# Mutating a minibinder against a Haladaptatus DUF7344 domain-containing protein

Target sequence: MVGEAMTNSETPTETGISTAAPSTRDLSNVFDALQRPERRTVLSFLHECDADTIELDELGAHVSSRLTGTDETLVRSMLHHHHLPKLADYGFIDYDRTTLVIRPCADVDELLPLFVE

Starting binder sequence: SRFEERLESREGMRLFLRLMLRFVLFGNEENRRFYERNRERFERLERLVEEGGDWDEARRRFSELYREFLRFLFN

Computed backbone of the complex, before any changes:
């Protein structure tokens, strides 16, 4: 299993026929998003609140309150510059860097079955 | 859902399992410890998937392990 080369010879440039099977990149993005406790806390909060939008300051306060020993100003900065852009790139949220508003893009339950008990 | 669609085939489950194994084996130390505590469960699931074992058993074992892994990560 592990010995197979990670060559993507049949590339995701589409074979011209639509398939229902997800790409390796989609699943890899989910696991990468899950690697940081900050990002996991964000995703959990968005699910819990079930709100249309959340502002960065509110999100930062929540994340810092859940992560012990974490300066809220530092958390807010890391969310704005790193974590939220990454979550947006992966399709979990829409983050407006001008208004500092976060909107959940996809139903998180479709990407993280944990919440679909 | 997209997750359930991935579990509708052995190929999908094999991909999912490979990614989860990469995450726990090559991730941080806590993730590696999760693998070690559950090594027999991971190994049994690998055999079921690779050797064409009982599909319903493979799905049940994967779902239990994956949900426990997610609970570990979110706690």
């Amino acid at each position: 299993m592990v010995g197979e080369a990670m060559t993507n010879s049949e590339t995701p440039t589409e074979t011209g026929i639509s398939t229902a099977a997800p790409s390796t990149r989609d699943l890899s993005n989910v696991f990468d998003a899950l690697q940081r406790p900050e990002r996991r806390t964000v995703l959990s909060f968005l699910h819990e609140c079930d709100a249309d939008t959340i502002e960065l300051d509110e999100l930062g306060a929540h994340v810092s309150s859940r992560l012990t020993g974490t300066d809220e100003t530092l958390v807010r900065s890391m969310l704005h510059h790193h974590h939220l852009p990454k979550l947006a790139d992966y399709g979990f949220i829409d983050y407006d860097r001008t208004t500092l508003v976060i909107r959940p893009c996809a139903d998180v339950d479709e990407l993280l079955p944990l919440f679909v008990e | 859902s997209r997750f359930e669609e991935r579990l509708e085939s052995r190929e999908g489950m094999r991909l999912f399992l490979r990614l989860m194994l990469r995450f726990v084996l090559f991730g941080n130390e806590e993730n590696r410890r999760f693998y070690e505590r559950n090594r027999e469960r991971f190994e049994r699931l690998e055999r079921l998937v690779e050797e064409g074992g009982d599909w319903d058993e493979a799905r049940r074992r994967f779902s239990e392990l994956y949900r426990e892994f997610l609970r570990f990560l979110f706690n």

All structures and binding effects here come from computation, not experiment.

## R18K/L73D

What does R18K/L73D do to the starting binder, the first parent?

Prediction: Affinity is much lower, and the mutant cannot be placed reliably on the target. Binder L73 normally rests against target L34 and R40, with a backbone hydrogen bond to R40, while binder R18 has no stable contact. A charge replacing the packed leucine is the likelier cause, though neither mutation is tested alone.

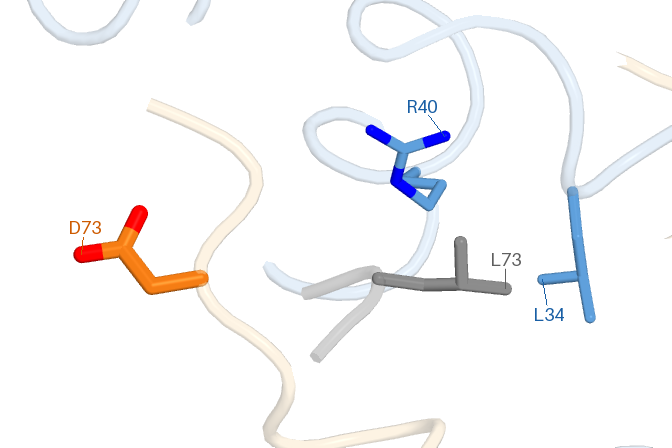
L73D overlaid on the parent's pose, with the old side chain gray, the new one orange and target L34 and R40 blue. Here and below, any dashes link polar atoms that lie close in one sampled model; the text follows the consensus of the predictions, so the two can differ.

## R2M/L15F/F74N

How does R2M/L15F/F74N compare with the parent?

Prediction: Affinity falls sharply, with no dependable binding pose. In the parent, R2 grazes the target, L15 meets target T24 and L27, and F74 lies among target L34, R40, S44, L114 and F115. A small, polar asparagine probably cannot fill the ring's place, although the other mutations may contribute.

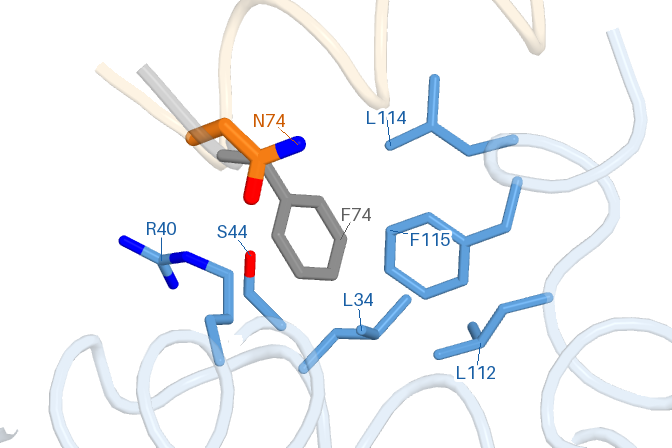
F74N overlaid on the parent's pose, near target L34, R40, S44, L114 and F115.

## G52S

Does G52S alter binding?

Prediction: Affinity is about the same, and the parent stays. Neither glycine nor serine in this binder loop makes lasting contact with the target.

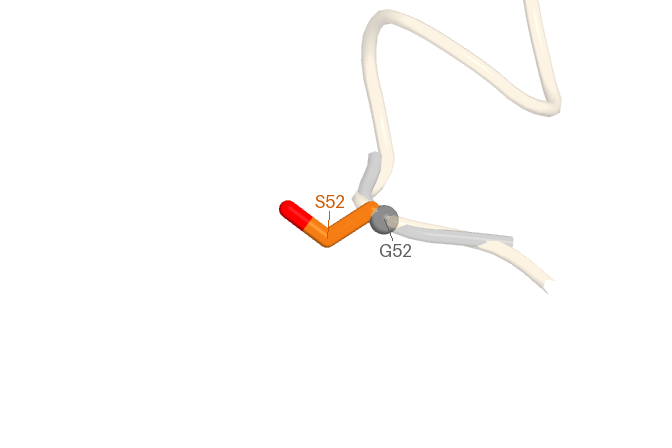
G52S, with no target residue near enough to draw.

## R6Y

What follows from R6Y in helix 1?

Prediction: Affinity is much higher, and this mutant becomes the parent. Tyrosine keeps arginine's packing against target P22 and L27 and adds a hydrogen bond to the target's S23 backbone. Binder Y66 also gains one to the backbone of target L111. A rigid ring plausibly suits the nonpolar proline and leucine better than a flexible, charged chain.

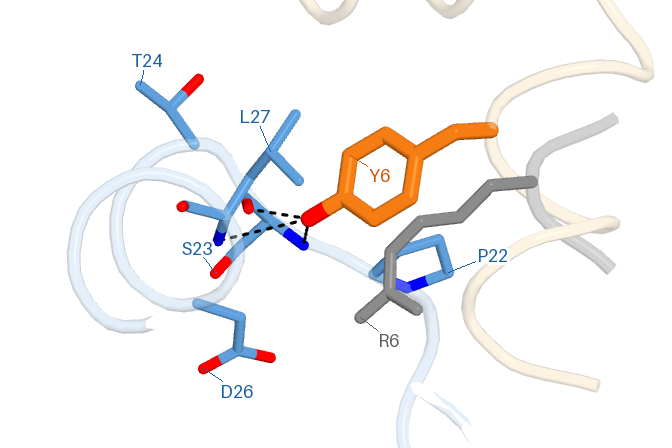
R6Y beside target P22, S23 and L27.

## E11R

Does the charge reversal E11R matter?

Prediction: Affinity is essentially unchanged, so the parent is retained. Neither side chain at this helix 2 position engages the target steadily here.

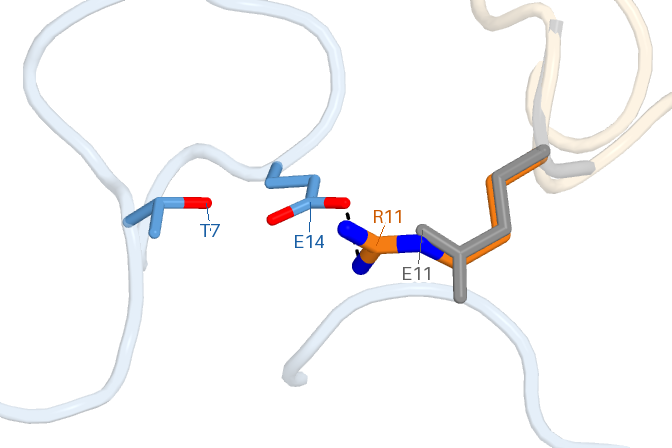
E11R with the parent overlaid on the mutant's pose, near target T7 and E14.

## F16G

How does F16G in helix 2 fare?

Prediction: The mutant has lower affinity. Binder F16 covers target L27 and F31, whereas glycine only brushes L27. Binder Y66 picks up both target residues, but binder F3 loses target E110 and P113, and binder L15 loses target L27. The ring seems to support neighboring contacts as well as its own.

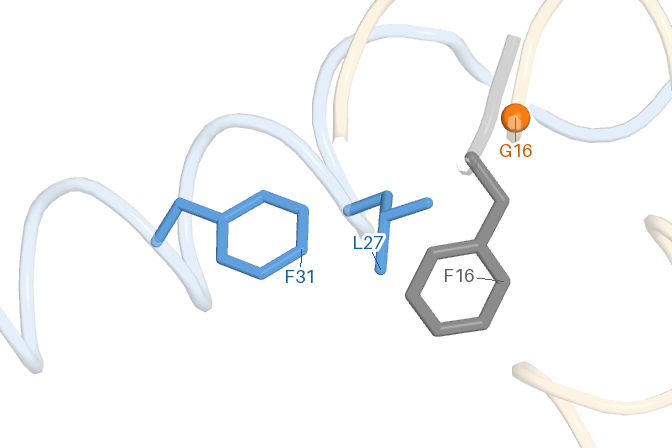
F16G beside target L27 and F31.

## R2K/F74I

What is the effect of R2K/F74I?

Prediction: Affinity drops below the parent's. Binder position 2 still lies against target E110 and L111, its salt bridge moving from target D26 to D107. Binder F74 packs against target L34, R40, S44 and F115, but isoleucine scarcely reaches R40, S44 and L114. This suggests that being hydrophobic is not enough without the ring's reach, though the two mutations are not separated.

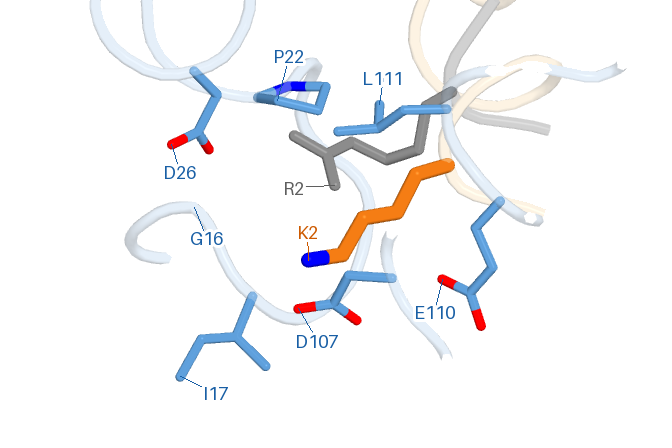
R2K near target D26, D107, E110 and L111.

## M20F/G27S

Where does M20F/G27S stand?

Prediction: Affinity is higher, and both mutations are carried forward. Binder F20 meets target F31 as methionine did, and binder Y66 now joins it there. Binder S27 lightly touches target Q35, where glycine had no stable contact. Aromatic packing around target F31 may help, but the serine could share the credit.

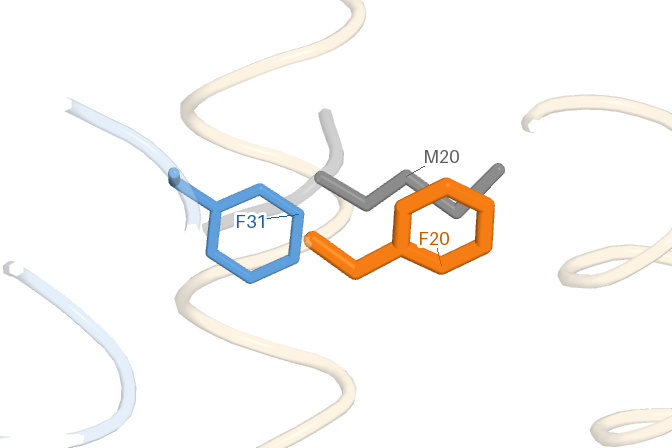
M20F beside target F31.

## R2H/Y6W/F74N

What happens with R2H/Y6W/F74N?

Prediction: Affinity is far lower, and no trustworthy pose emerges. The mutations replace binder R2, which pairs with target D107, Y6, which hydrogen-bonds to target S23, and the extensively packed F74. Both mutants containing F74N lack a reliable pose, which casts suspicion on it without isolating it.

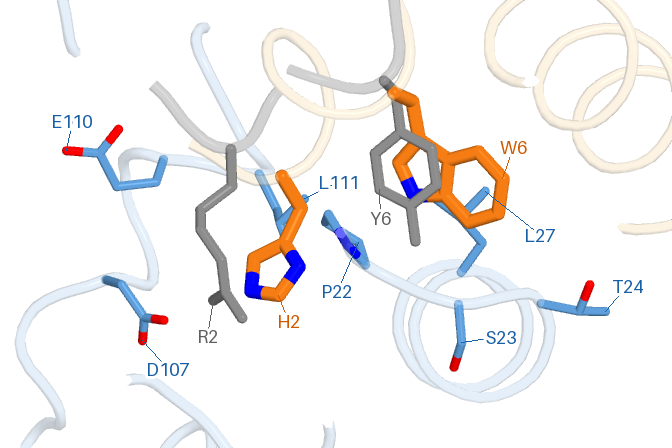
Y6W and R2H overlaid on the parent's pose, near target P22, S23, L27, D107 and E110.

## S1H/R67F/R71Y

How does the binder respond to S1H/R67F/R71Y?

Prediction: There is a large drop in affinity. Binder R67 hydrogen-bonds to the backbone of target P113 and V116; phenylalanine touches both but has no side-chain donor. Binder L70 also loses target P113. Position 1 remains marginal and position 71 has no steady contact either way, so the missing hydrogen bonds are a plausible cause.

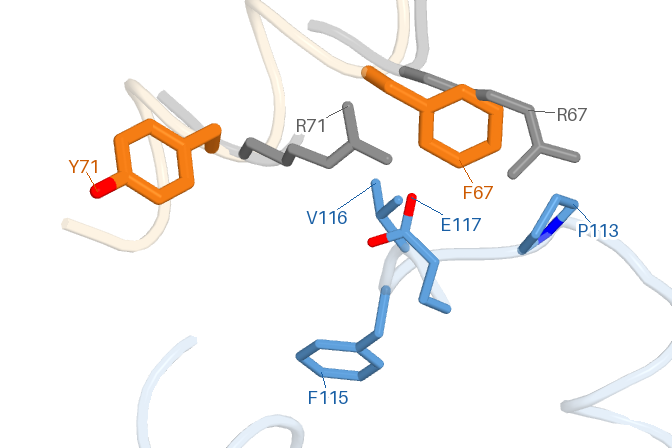
R67F and R71Y near target P113, F115, V116 and E117.

## E11R/L19A/N28D

What does E11R/L19A/N28D bring?

Prediction: Affinity rises, making this the new parent. Binder R11 now forms a salt bridge with target E10, and binder R2 gains one with target D26. Binder A19 keeps leucine's contacts with target L27 and F31 but loses T24, while binder L15 loosens from target L27. Position 28 makes no stable contact before or after. E11R alone was neutral in an earlier parent, so the gain cannot simply be assigned to it.

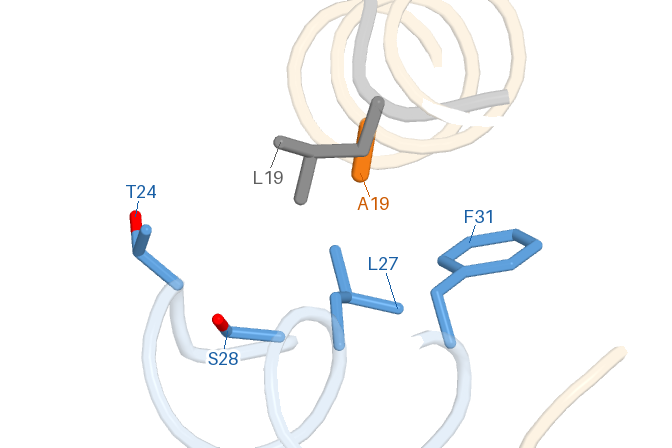
L19A near target T24, L27, S28 and F31.

## E5P/Y6L/R67F

How does E5P/Y6L/R67F compare?

Prediction: Affinity is much lower, and the pose shifts. Of tyrosine's target partners P22, L27 and L111, binder L6 keeps only L27. Binder F67 lacks the hydrogen bond to target P113, and binder F3 moves from target E110 and P113 to P22, L27 and V30. Position 5 stays off the interface, but proline may distort helix 1. Any of the three could contribute.

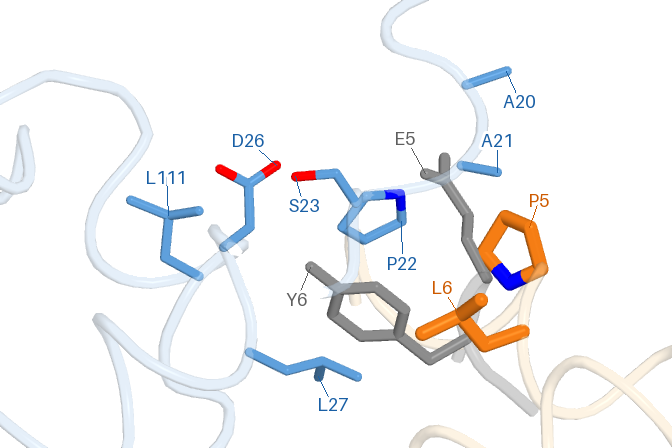
Y6L and E5P near target P22, L27 and L111.

## Y66V

What does Y66V do in helix 4?

Prediction: It lowers affinity greatly. Tyrosine spans target F31 and P113 and hydrogen-bonds to the target's L111 backbone; valine holds none of these. Hydrogen bonds from binder S27 to target Q35 and binder R67 to target P113 also disappear. Binder F16 gains target L112 as binder L70 loses it. The site appears to favor tyrosine's length and polar tip.

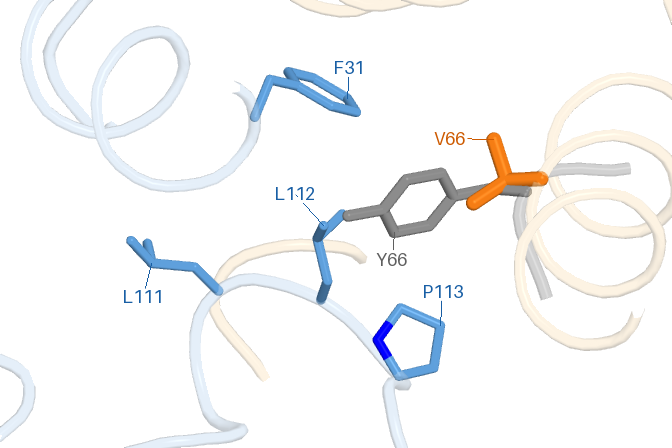
Y66V near target F31, L111, L112 and P113.

## A19V/R67K/L70Y

What comes of A19V/R67K/L70Y?

Prediction: Affinity ends up far lower, and the pose is uncertain. In the parent, A19 meets target L27 and F31, R67 bonds to target P113, and L70 fits against target L112, P113 and L114. Tyrosine might crowd this target loop, and lysine might not reproduce arginine's bonding, but the cause is unresolved.

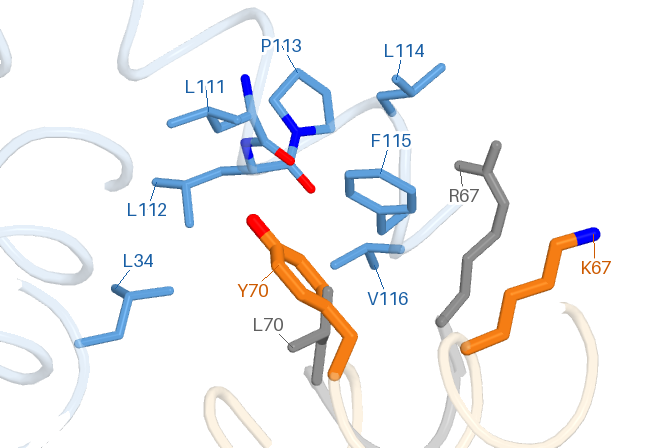
L70Y and R67K near target L112, P113, L114 and V116.

## Y6N

How does Y6N affect binding?

Prediction: Affinity falls steeply. Asparagine retains target P22 but loses L27 and L111. Farther away, binder A19, S27 and F74 lose contacts with target L27, Q35 and S44, respectively. A small polar group apparently cannot substitute for the ring's packing.

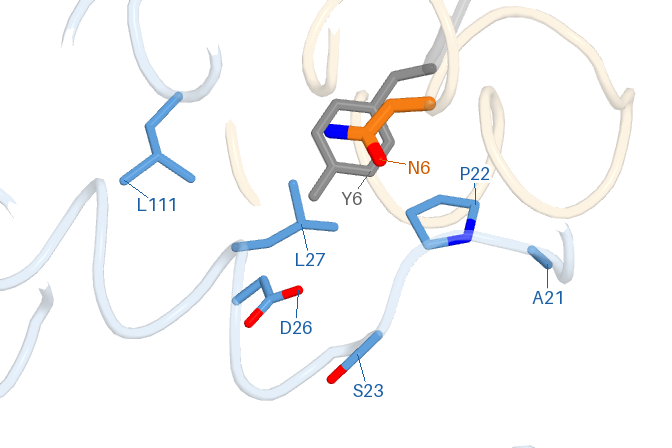
Y6N near target P22, S23, L27 and L111.

## L15F/L70V/F74W

Where does L15F/L70V/F74W land?

Prediction: Affinity is far below the parent's, with an altered pose. Binder F15 presses more closely on target T24 and L27, but V70 trades target L112, P113 and L114 for V116. Binder W74 keeps target L34 and R40 and bonds to the L114 backbone, while binder F3, S27 and R67 lose hydrogen bonds. The resized side chains may together unseat the binder.

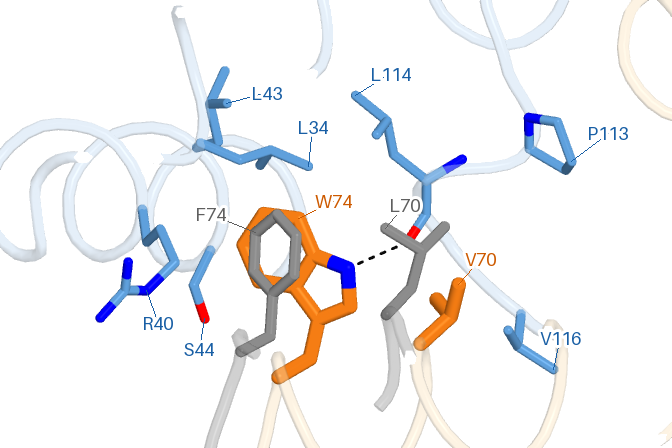
F74W and L70V near target L34, R40, P113, L114 and V116.

## E5Y/F16M/L73Y

What results from E5Y/F16M/L73Y?

Prediction: The mutant has much lower affinity and no well-defined pose. Binder E5 has no stable contact, but F16 covers target L27 and F31, and L73 meets target L34 and R40. Losing one ring and adding another where leucine fits could both hurt; their shares are unknown.

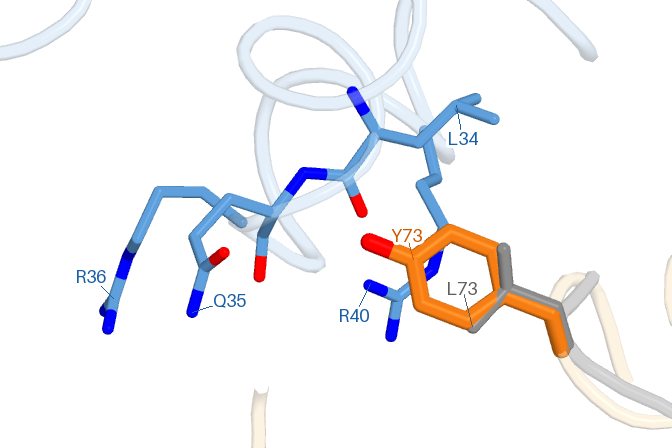
L73Y overlaid on the parent's pose, near target L34, Q35, R36 and R40.

## R6Y/E11R/L19A/M20F/G27S/N28D

The best design of the series carries these six mutations, and its predicted affinity is much higher than the starting binder's.

Final sequence: SRFEEYLESRRGMRLFLRAFLRFVLFSDEENRRFYERNRERFERLERLVEEGGDWDEARRRFSELYREFLRFLFN

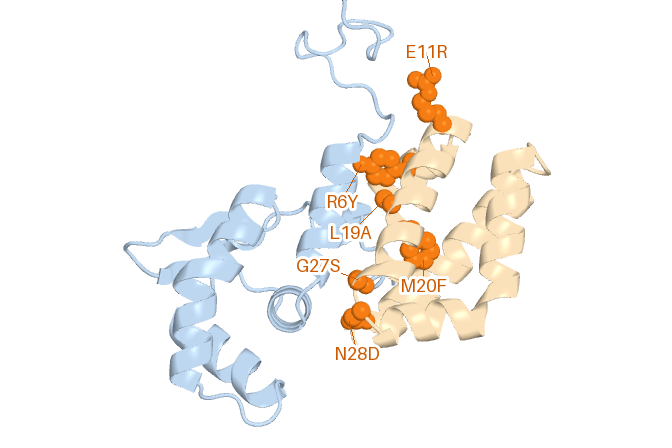
The final complex, with the target pale blue, the binder pale orange and side chains that differ from the start as orange spheres.

## What this target wants from a binder

The predictions favor nonpolar packing combined with hydrogen bonds to the target's backbone. Single mutations give the clearest support: tyrosine at binder position 6 against target P22 and L27, phenylalanine at 16 over target L27 and F31, and tyrosine at 66 linking target F31 to L111 and P113.

Combined mutations suggest keeping binder R67 as a hydrogen-bond donor, L70 against the target loop around P113, and L73 and F74 against target L34 and R40. Binder F20 with S27, and R11 with A19 and D28, are favored as groups. Binder F23 contacts target F31, L34 and Q35 but is never varied.

The predictions disfavor small replacements for the rings at binder positions 6, 16 and 66. Less certainly, they argue against charge or extra bulk at 73, losing the donor at 67, and resizing 70 or 74 in either direction.